The binder covers the edge of a β-sheet, with its flanking helices and a nearby loop, on a UspA domain protein from the Terrabacteria group. Every structure and binding outcome here is a computer prediction rather than a measurement.

Target: MYRRLIVSVHGGPNDQRAIDLAMAVASRTGGNDLILVYVVEVPQRFALDADLPDEIRRGEEILARAEDYARSHIEGQWKRVLTELLQARFAASAIVDEAVERGADVIVLATSNQHRFGVTTQGETLPYVLDNAPCDVLVLRTISEGGDFS

Starting nanobody: QVQLVESGGGLVQAGGSLRLSCAASGRTFSDNRMGWFRQAPGKEREFVAAIRWDGESTYYADSVKGRFTISRDNAKNTVYLQMNSLKPEDTAVYYCAAQRYNYNLYGRESFYDYWGQGTQVTVSS

Predicted structure:
């Protein structure tokens, strides 16, 4: 079972599903870290450290909701809930780098899936994470195209 | 609510050392990135050092790299700044600060939500 879990959050209904999955696979012996990560992707036309106040505020709101959800559903264990807001060119590489730096045991990604040409796609995030993660990767793939559970 | 109180400042001769402490009170201190900033008279406050919530990642301004070391003791809710090889240009009020969210932009002052009152460090020739 996992003790240091990264969950990528994006502001949609899959955030809660991903958090639920992370908690379901977390070690029951306590001392777990749940690390909620939101990435602000910086377009190439801006410096990496550009001041992006609207994007930052949106990320803060997403993290606050995810944090509140996680804290209200943590039961009987001494778990920590941590929030990280990352500014980066590519979300996938930021997530992998964070997993390396934190010594994460697992990265949890949730996606709603649209097949094109028989290939599952989530832009560049999923393939990059699968190829480069230093730890286990759990993917929650929802088949609902607008359902309350994706 | 987080409260931060700095201590350990004072007068020291160039080449000397000081250790600053920042005692925190309030919930979830161990969940937050902590940093040190400094402000010399008539200048804008500038980044000095930051440390991640788990104590594993540290970051430094170029002007202090190799001379200053940030550390934390989460059991005591305390962050330290060990300042070695001090120079007159290190003279400033040093502020401890904490981030509400753990931003990877660790040197941007606007991402620190909680601030101490500061402690004076004066380095004489």
């Amino acid at each position: 079972m996992y003790r240091r879990l990264i969950v990528s959050v994006h502001g949609g209904p899959n955030d809660q599903r991903a958090i639920d999955l992370a908690m379901a696979v977390a070690s029951r012996t306590g001392g777990n870290d749940l690390i909620l990560v939101y990435v602000v992707e910086v377009p190439q036309r801006f410096a990496l450290d550009a001041d992006l106040p609207d994007e930052i505020r949106r990320g803060e709101e997403i993290l606050a909701r995810a944090e509140d959800y996680a804290r209200s559903h943590i039961e009987g264990q001494w778990k920590r809930v941590l929030t990280e807001l990352l500014q980066a060119r590519f979300a996938a590489s930021a997530i992998v780098d964070e997993a390396v730096e934190r010594g994460a045991d697992v990265i949890v990604l949730a996606t709603s899936n649209q097949h094109r040409f028989g290939v599952t796609t989530q832009g560049e995030t999923l393939p990059y994470v699968l190829d480069n993660a230093p730890c286990d990767v759990l993917v929650l793939r929802t088949i609902s195209e607008g359902g309350d559970f994706s | 609510q987080v409260q931060l109180v700095e201590s350990g400042g004072g007068l020291v001769q160039a080449g000397g050392s000081l250790r600053l402490s920042c005692a925190a009170s309030g919930r979830t201190f161990s969940d937050n990135r902590m940093g040190w900033f400094r402000q010399a008279p008539g200048k804008e406050r500038e980044f000095v050092a930051a440390i991640r919530w788990d104590g594993e990642s540290t970051y430094y301004a170029d002007s202090v790299k190799g001379r200053f070391t940030i550390s934390r003791d989460n059991a005591k809710n305390t962050v330290y700044l060990q300042m070695n090889s001090l120079k007159p240009e290190d003279t400033a009020v040093y502020y401890c600060a904490a981030q509400r969210y753990n931003y990877n932009l660790y040197g941007r002052e606007s991402f620190y939500d909680y601030w101490g009152q500061g402690t004076q460090v004066t380095v004489s020739s």

Numbering is sequential along each chain, without an antibody scheme. Substitutions are always in the binder, and three-letter names denote target residues unless marked otherwise. The reference is the best design so far, initially the starting nanobody.

The first mutant changes tryptophan 53 to histidine in CDR2 and tyrosine 101 to lysine in CDR3. The tryptophan rests on Leu82 and Arg102, the tyrosine on Glu60, Leu63 and Thr83. With these substitutions, the binder is predicted to grip far worse, and no reliable pose emerges. Lost aromatic packing at either site could be responsible.

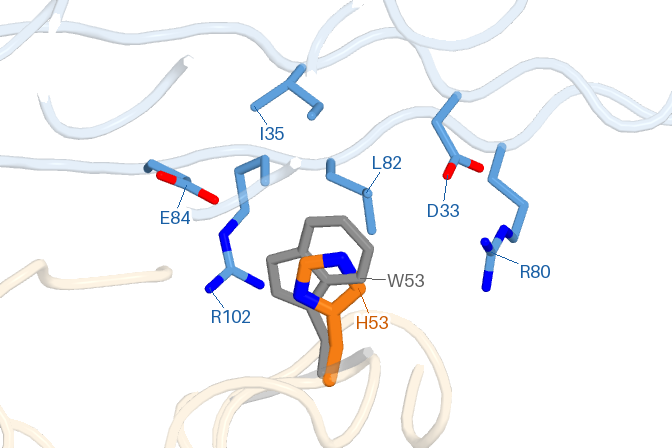
Tryptophan 53 to histidine, overlaid on the earlier pose near Leu82 and Arg102, with the old side chain gray, the new one orange and target residues blue. Each close-up shows one of several predicted models, with close polar atoms joined by dashes; only those that persist from model to model count as bonds in the text.

Aspartate 54 to serine alters a CDR2 residue with no stable target contact. As a result, predicted affinity decreases. Serine finds no partner either, and the binder's Asp31 loses its salt bridge to Arg71, suggesting an indirect effect.

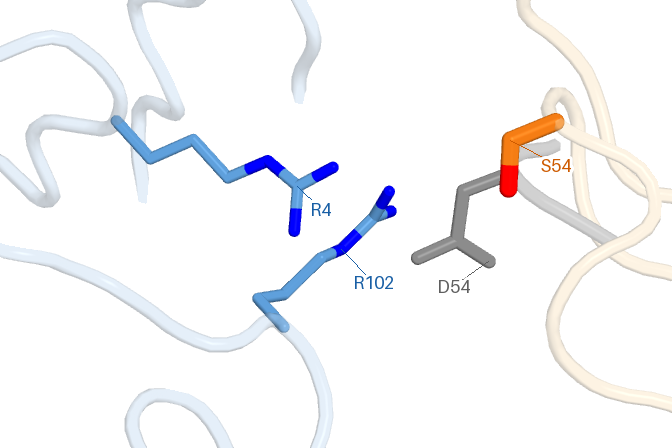
Aspartate 54 to serine, with Arg4 and Arg102.

Next come serine 30 to tyrosine in CDR1 and serine 57 to leucine in CDR2, where the serines graze Arg80 and Glu101, respectively. This mutant is predicted to show weaker binding than the reference. Tyrosine still only grazes Arg80, while leucine settles against Glu101. The binder's Arg100 loses its salt bridge to Glu67, which may outweigh the added packing.

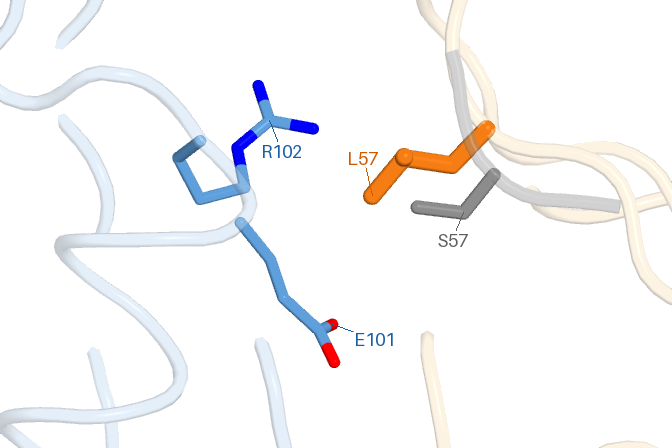
Serine 57 to leucine, with Glu101 and Arg102.

Glutamate 56 to glycine, at a CDR2 position without lasting contacts, accompanies tyrosine 101 to phenylalanine, at the ring against Glu60, Leu63 and Thr83. Predicted affinity is higher, and this becomes the reference. Phenylalanine keeps those partners and glycine has none, while the binder's Arg108 loses its salt bridge to Asp51. The contacts do not explain the gain.

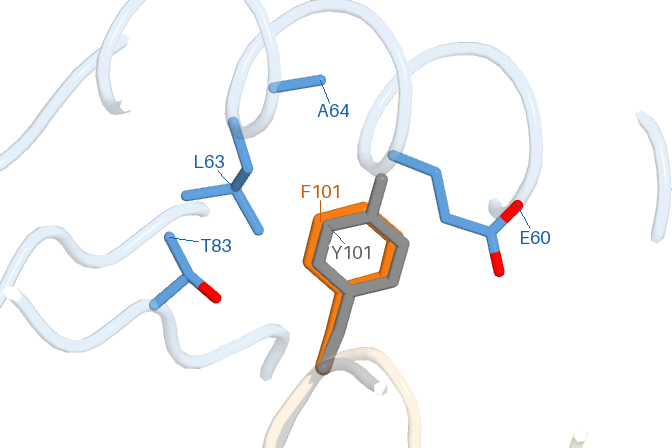
Tyrosine 101 to phenylalanine, with Glu60, Leu63, Ala64 and Thr83.

Arginine 52 to histidine replaces a CDR2 side chain that hydrogen-bonds to the Glu101 backbone and lies against the similarly charged Arg102. Think of it as a predicted upgrade to binding, and the new reference. Histidine hydrogen-bonds to Glu84 and Arg102, while the binder's Trp53 gains packing on Arg4 and Ile35 and a hydrogen bond to Glu84. A smaller, mostly neutral ring plausibly eases repulsion and lets its neighbor settle.

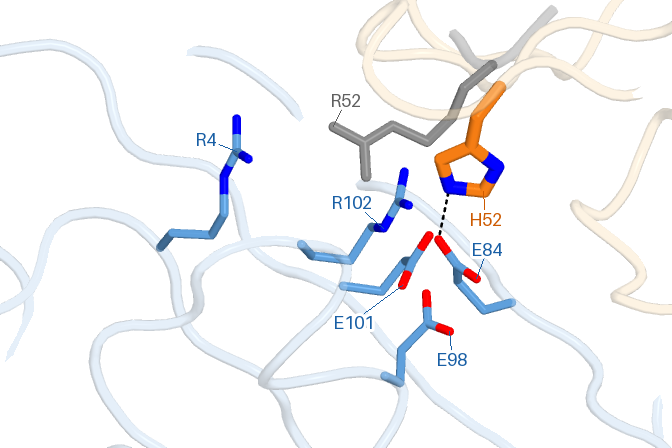
Arginine 52 to histidine, with Glu84, Glu101 and Arg102.

In CDR3, phenylalanine 101 to glutamine removes the ring against Glu60, Leu63, Ala64 and Thr83, and phenylalanine 111 to isoleucine removes the one against Ile56. Relative to the reference, the modelled interaction is far weaker. Glutamine turns to Thr83 and Leu85, isoleucine has no stable partner, and the pose shifts, breaking the backbone bond between the binder's Asn102 and Thr83. Packing against the helix probably helps hold CDR3 in register.

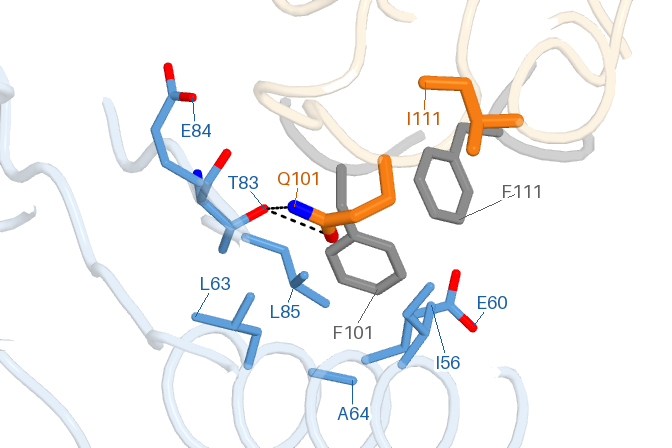
Phenylalanine 101 to glutamine and phenylalanine 111 to isoleucine, with Ile56, Leu63 and Thr83.

Arginine 108 to glutamate reverses the charge of a CDR3 residue that hydrogen-bonds to the backbone of Asp49 and Ala50. With it, the binder is expected to grip worse. Glutamate cannot donate those bonds and sits near Asp49, so the acidic loop probably repels it.

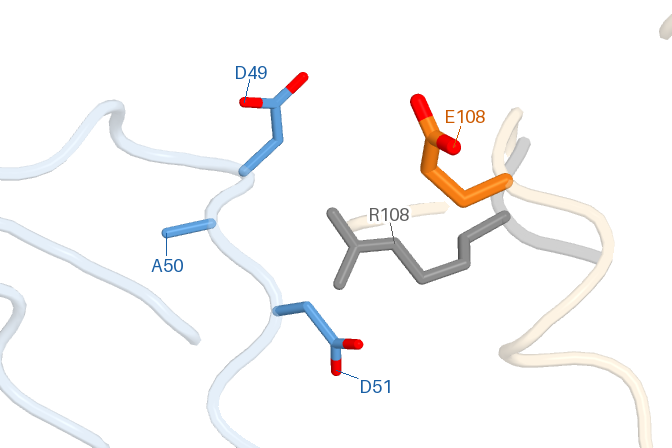
Arginine 108 to glutamate, with Asp49, Ala50 and Asp51.

Another mutant combines aspartate 31 to glutamate, phenylalanine 101 to isoleucine, asparagine 102 to aspartate and arginine 108 to tryptophan. In order, the originals touch Arg71 and Leu82, the helix around Leu63, the strand from Thr83 to Leu85, and the Asp49 loop. As a result, computed affinity falls sharply, leaving no dependable pose. No single cause can be isolated, though a new acid beside Glu84 is one suspect.

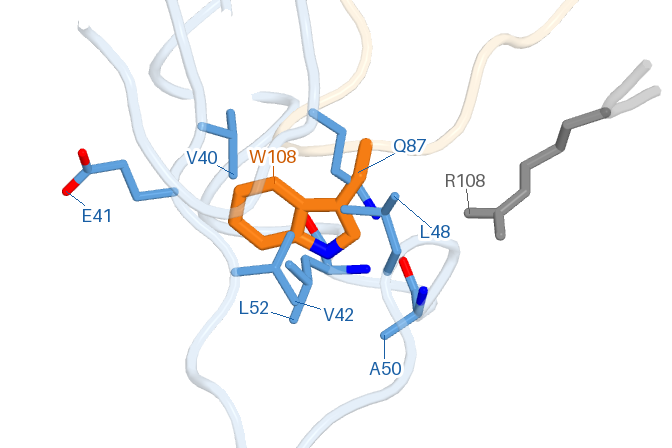
Arginine 108 to tryptophan, overlaid on the earlier pose near Leu48, Ala50 and Gln87.

Arginine 27 to aspartate and serine 30 to glycine alter CDR1 residues that brush Glu67 and bond through the backbone to Arg80, respectively. They come with tyrosine 103 to phenylalanine, whose original hydrogen-bonds to Glu60, and asparagine 104 to tyrosine, whose original pairs with the Leu85 backbone. This mutant is expected to show far weaker binding. The new tyrosine keeps that pairing and reaches Leu48, and phenylalanine lies against Ile56, Leu85 and Gln87. The bonds to Glu60 and Arg80 disappear, however, and extra packing apparently cannot compensate.

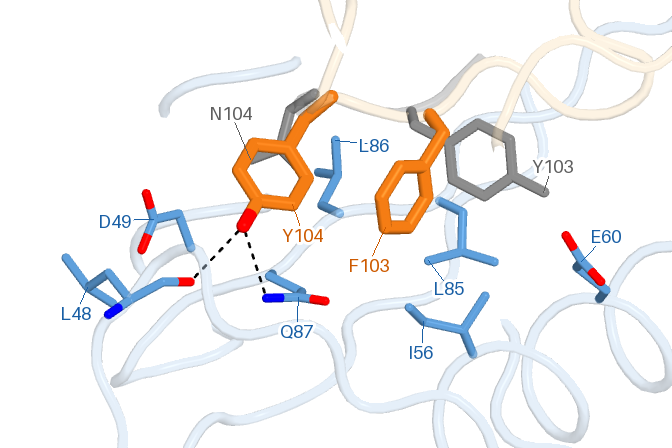
Asparagine 104 to tyrosine and tyrosine 103 to phenylalanine, with Leu48, Glu60, Leu85 and Gln87.

Phenylalanine 101 to valine shrinks the side chain spanning Glu60, Leu63, Ala64 and Thr83. Predicted affinity is lower than the reference's. Valine retains only Thr83, suggesting that hydrophobicity is insufficient without the length to reach the helix.

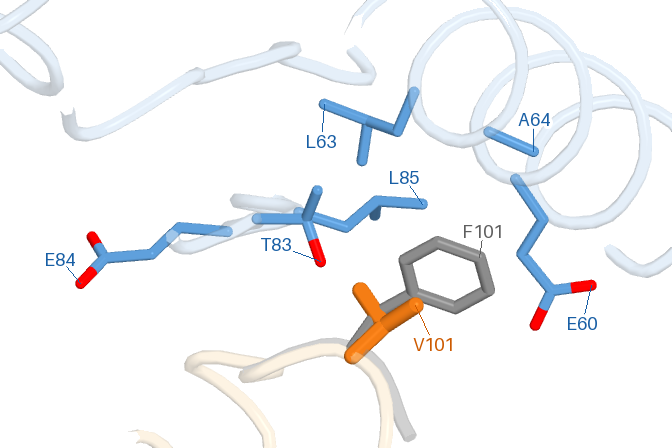
Phenylalanine 101 to valine, with Leu63, Ala64 and Thr83.

Asparagine 104 to methionine and leucine 105 to aspartate change CDR3 neighbors, the first lying along Leu85 to Gln87, the second against Asp49 and Gln87. Think of this as a large predicted downgrade, with no trustworthy pose. Methionine cannot reproduce the amide's hydrogen bonding, and aspartate would face Asp49; either may matter.

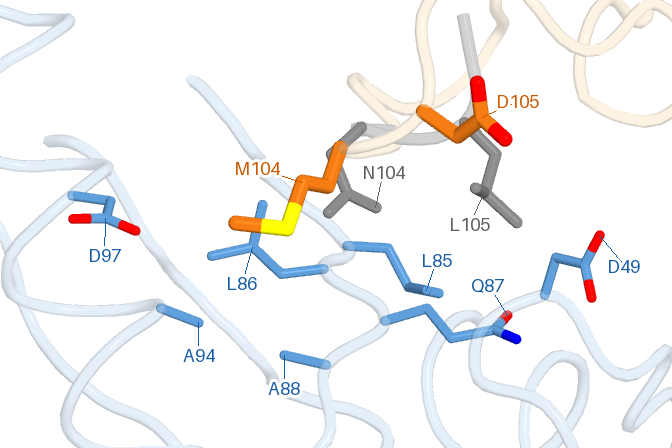
Asparagine 104 to methionine and leucine 105 to aspartate, with Asp49, Leu86 and Gln87.

Aspartate 31 to glutamine replaces a residue that salt-bridges Arg71 and touches Leu82. Alongside it are arginine 33 to asparagine, tyrosine 106 to proline and aspartate 113 to serine, all at positions without stable contacts. Relative to the reference, the computed interaction is stronger, and all four carry forward. Glutamine rests on Arg80 and bonds to the Val81 backbone, while the other three still lack partners. The binder's Arg108 regains its salt bridge to Asp51. Loop shape may contribute, but the credit cannot be divided.

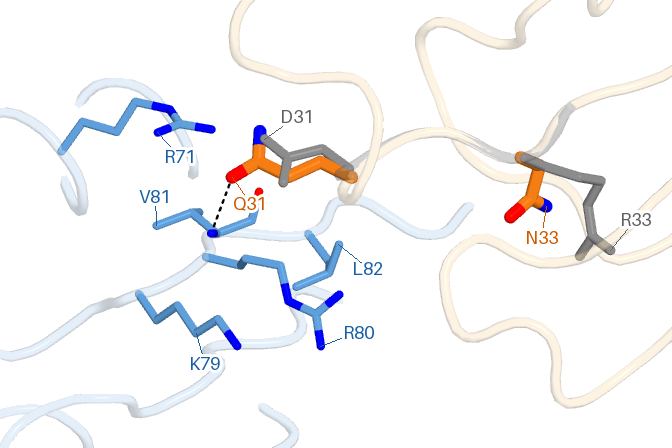
Aspartate 31 to glutamine and arginine 33 to asparagine, with Arg71, Arg80 and Val81.

Glutamine 31 to serine shortens the residue touching Arg80 and Val81. With it, the binder is predicted to grip about the same, so the reference stays. Serine lies against Leu82 instead, suggesting that glutamine's particular contacts are dispensable.

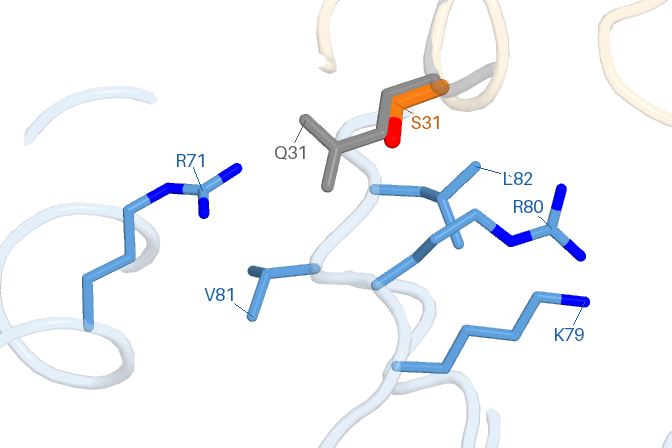
Glutamine 31 to serine, with Arg80, Val81 and Leu82.

Serine 30 to asparagine joins asparagine 102 to aspartate, tyrosine 103 to phenylalanine and leucine 105 to phenylalanine. The originals respectively contact Arg80, Thr83 through Leu85, Glu60 and Leu85, and Asp49 and Gln87. As a result, predicted affinity drops steeply, and no convincing pose remains. An acid beside Glu84 and the missing hydroxyl for Glu60 are recurring suspects, though neither is tested alone.

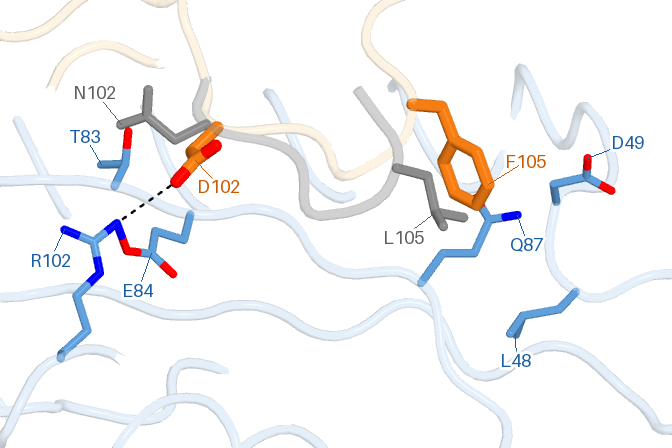
Asparagine 102 to aspartate and leucine 105 to phenylalanine, overlaid on the earlier pose near Asp49, Glu84 and Gln87.

Glutamine 31 to serine returns with histidine 52 to arginine, phenylalanine 101 to tyrosine and phenylalanine 111 to lysine. The originals respectively touch Arg80 and Val81, Glu84 and Arg102, the helix around Leu63, and Ile56. This mutant is predicted to bind on par with the reference, which stays. Serine meets Leu82, tyrosine preserves the helix packing, and lysine hydrogen-bonds to Gln87. Arginine forms salt bridges with Glu84 and Glu98, perhaps offsetting its repulsion from Arg102.

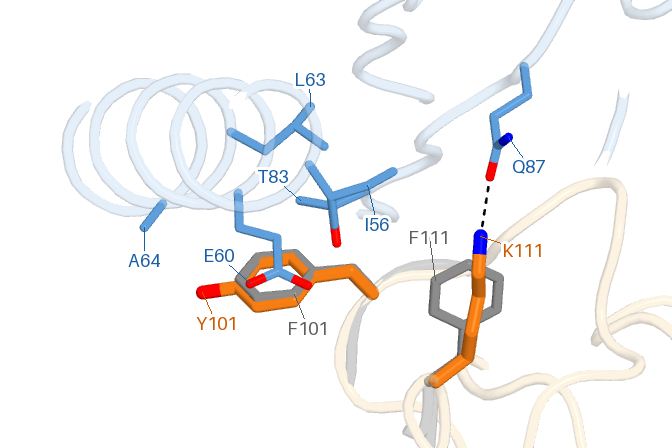
Phenylalanine 101 to tyrosine and phenylalanine 111 to lysine, with Ile56, Leu63 and Gln87.

Glutamine 31 to aspartate, asparagine 33 to arginine, histidine 52 to arginine and proline 106 to tyrosine restore starting residues. The glutamine touches Arg80 and Val81, the histidine Glu84 and Arg102, and the others nothing consistently. Predicted affinity is lower. Aspartate recovers its Arg71 salt bridge and arginine 52 pairs with Glu101, still close to Arg102. The binder's Trp53 loses Arg4, Ile35 and Glu84, which may cost more than the salt bridges return.

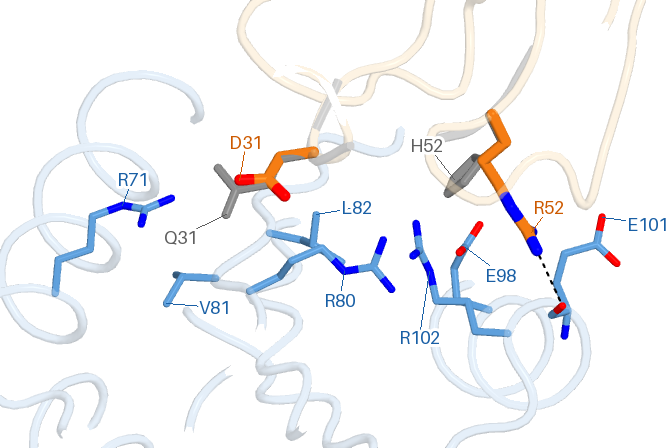
Glutamine 31 to aspartate and histidine 52 to arginine, with Arg71, Glu101 and Arg102.

The best design therefore carries Gln31, Asn33, His52, Gly56, Phe101, Pro106 and Ser113 in the binder. It has a confidently modelled interface and is predicted to bind far better than the start.

Final nanobody: QVQLVESGGGLVQAGGSLRLSCAASGRTFSQNNMGWFRQAPGKEREFVAAIHWDGGSTYYADSVKGRFTISRDNAKNTVYLQMNSLKPEDTAVYYCAAQRFNYNLPGRESFYSYWGQGTQVTVSS

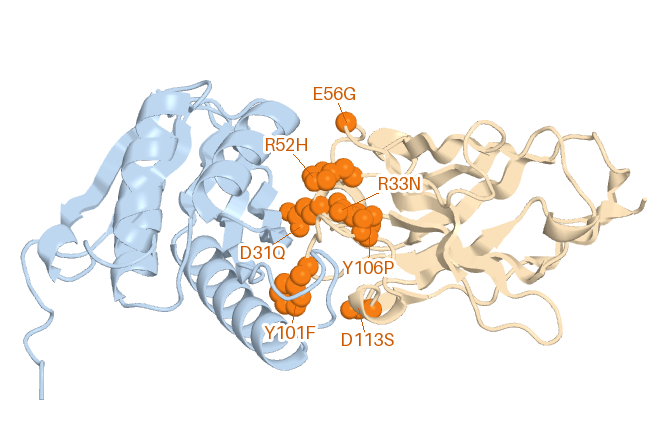
The whole final complex, with the target pale blue, the binder pale orange and side chains differing from the start as orange spheres.

The predictions favor a CDR3 that pairs with the target's strand at Thr83 and Leu85 through binder asparagines 102 and 104, with an aromatic ring at 101 reaching Leu63 and Ala64. Around that core, they favor binder Tyr103 bonding to Glu60, Leu105 against Gln87, Arg100 facing Glu67 and Arg108 facing the acidic loop, although among these only Arg108 is varied alone.

In CDR2, they favor binder Trp53 packed among Arg4, Ile35 and Leu82, supported by His52, with Asp54 near Arg102. Binder position 31 accepts glutamine or serine, and 111 can take lysine in at least one combination. They disfavor short or nonaromatic side chains at binder position 101, acids facing Asp49 and probably Glu84, and bulk added at the expense of existing polar bonds.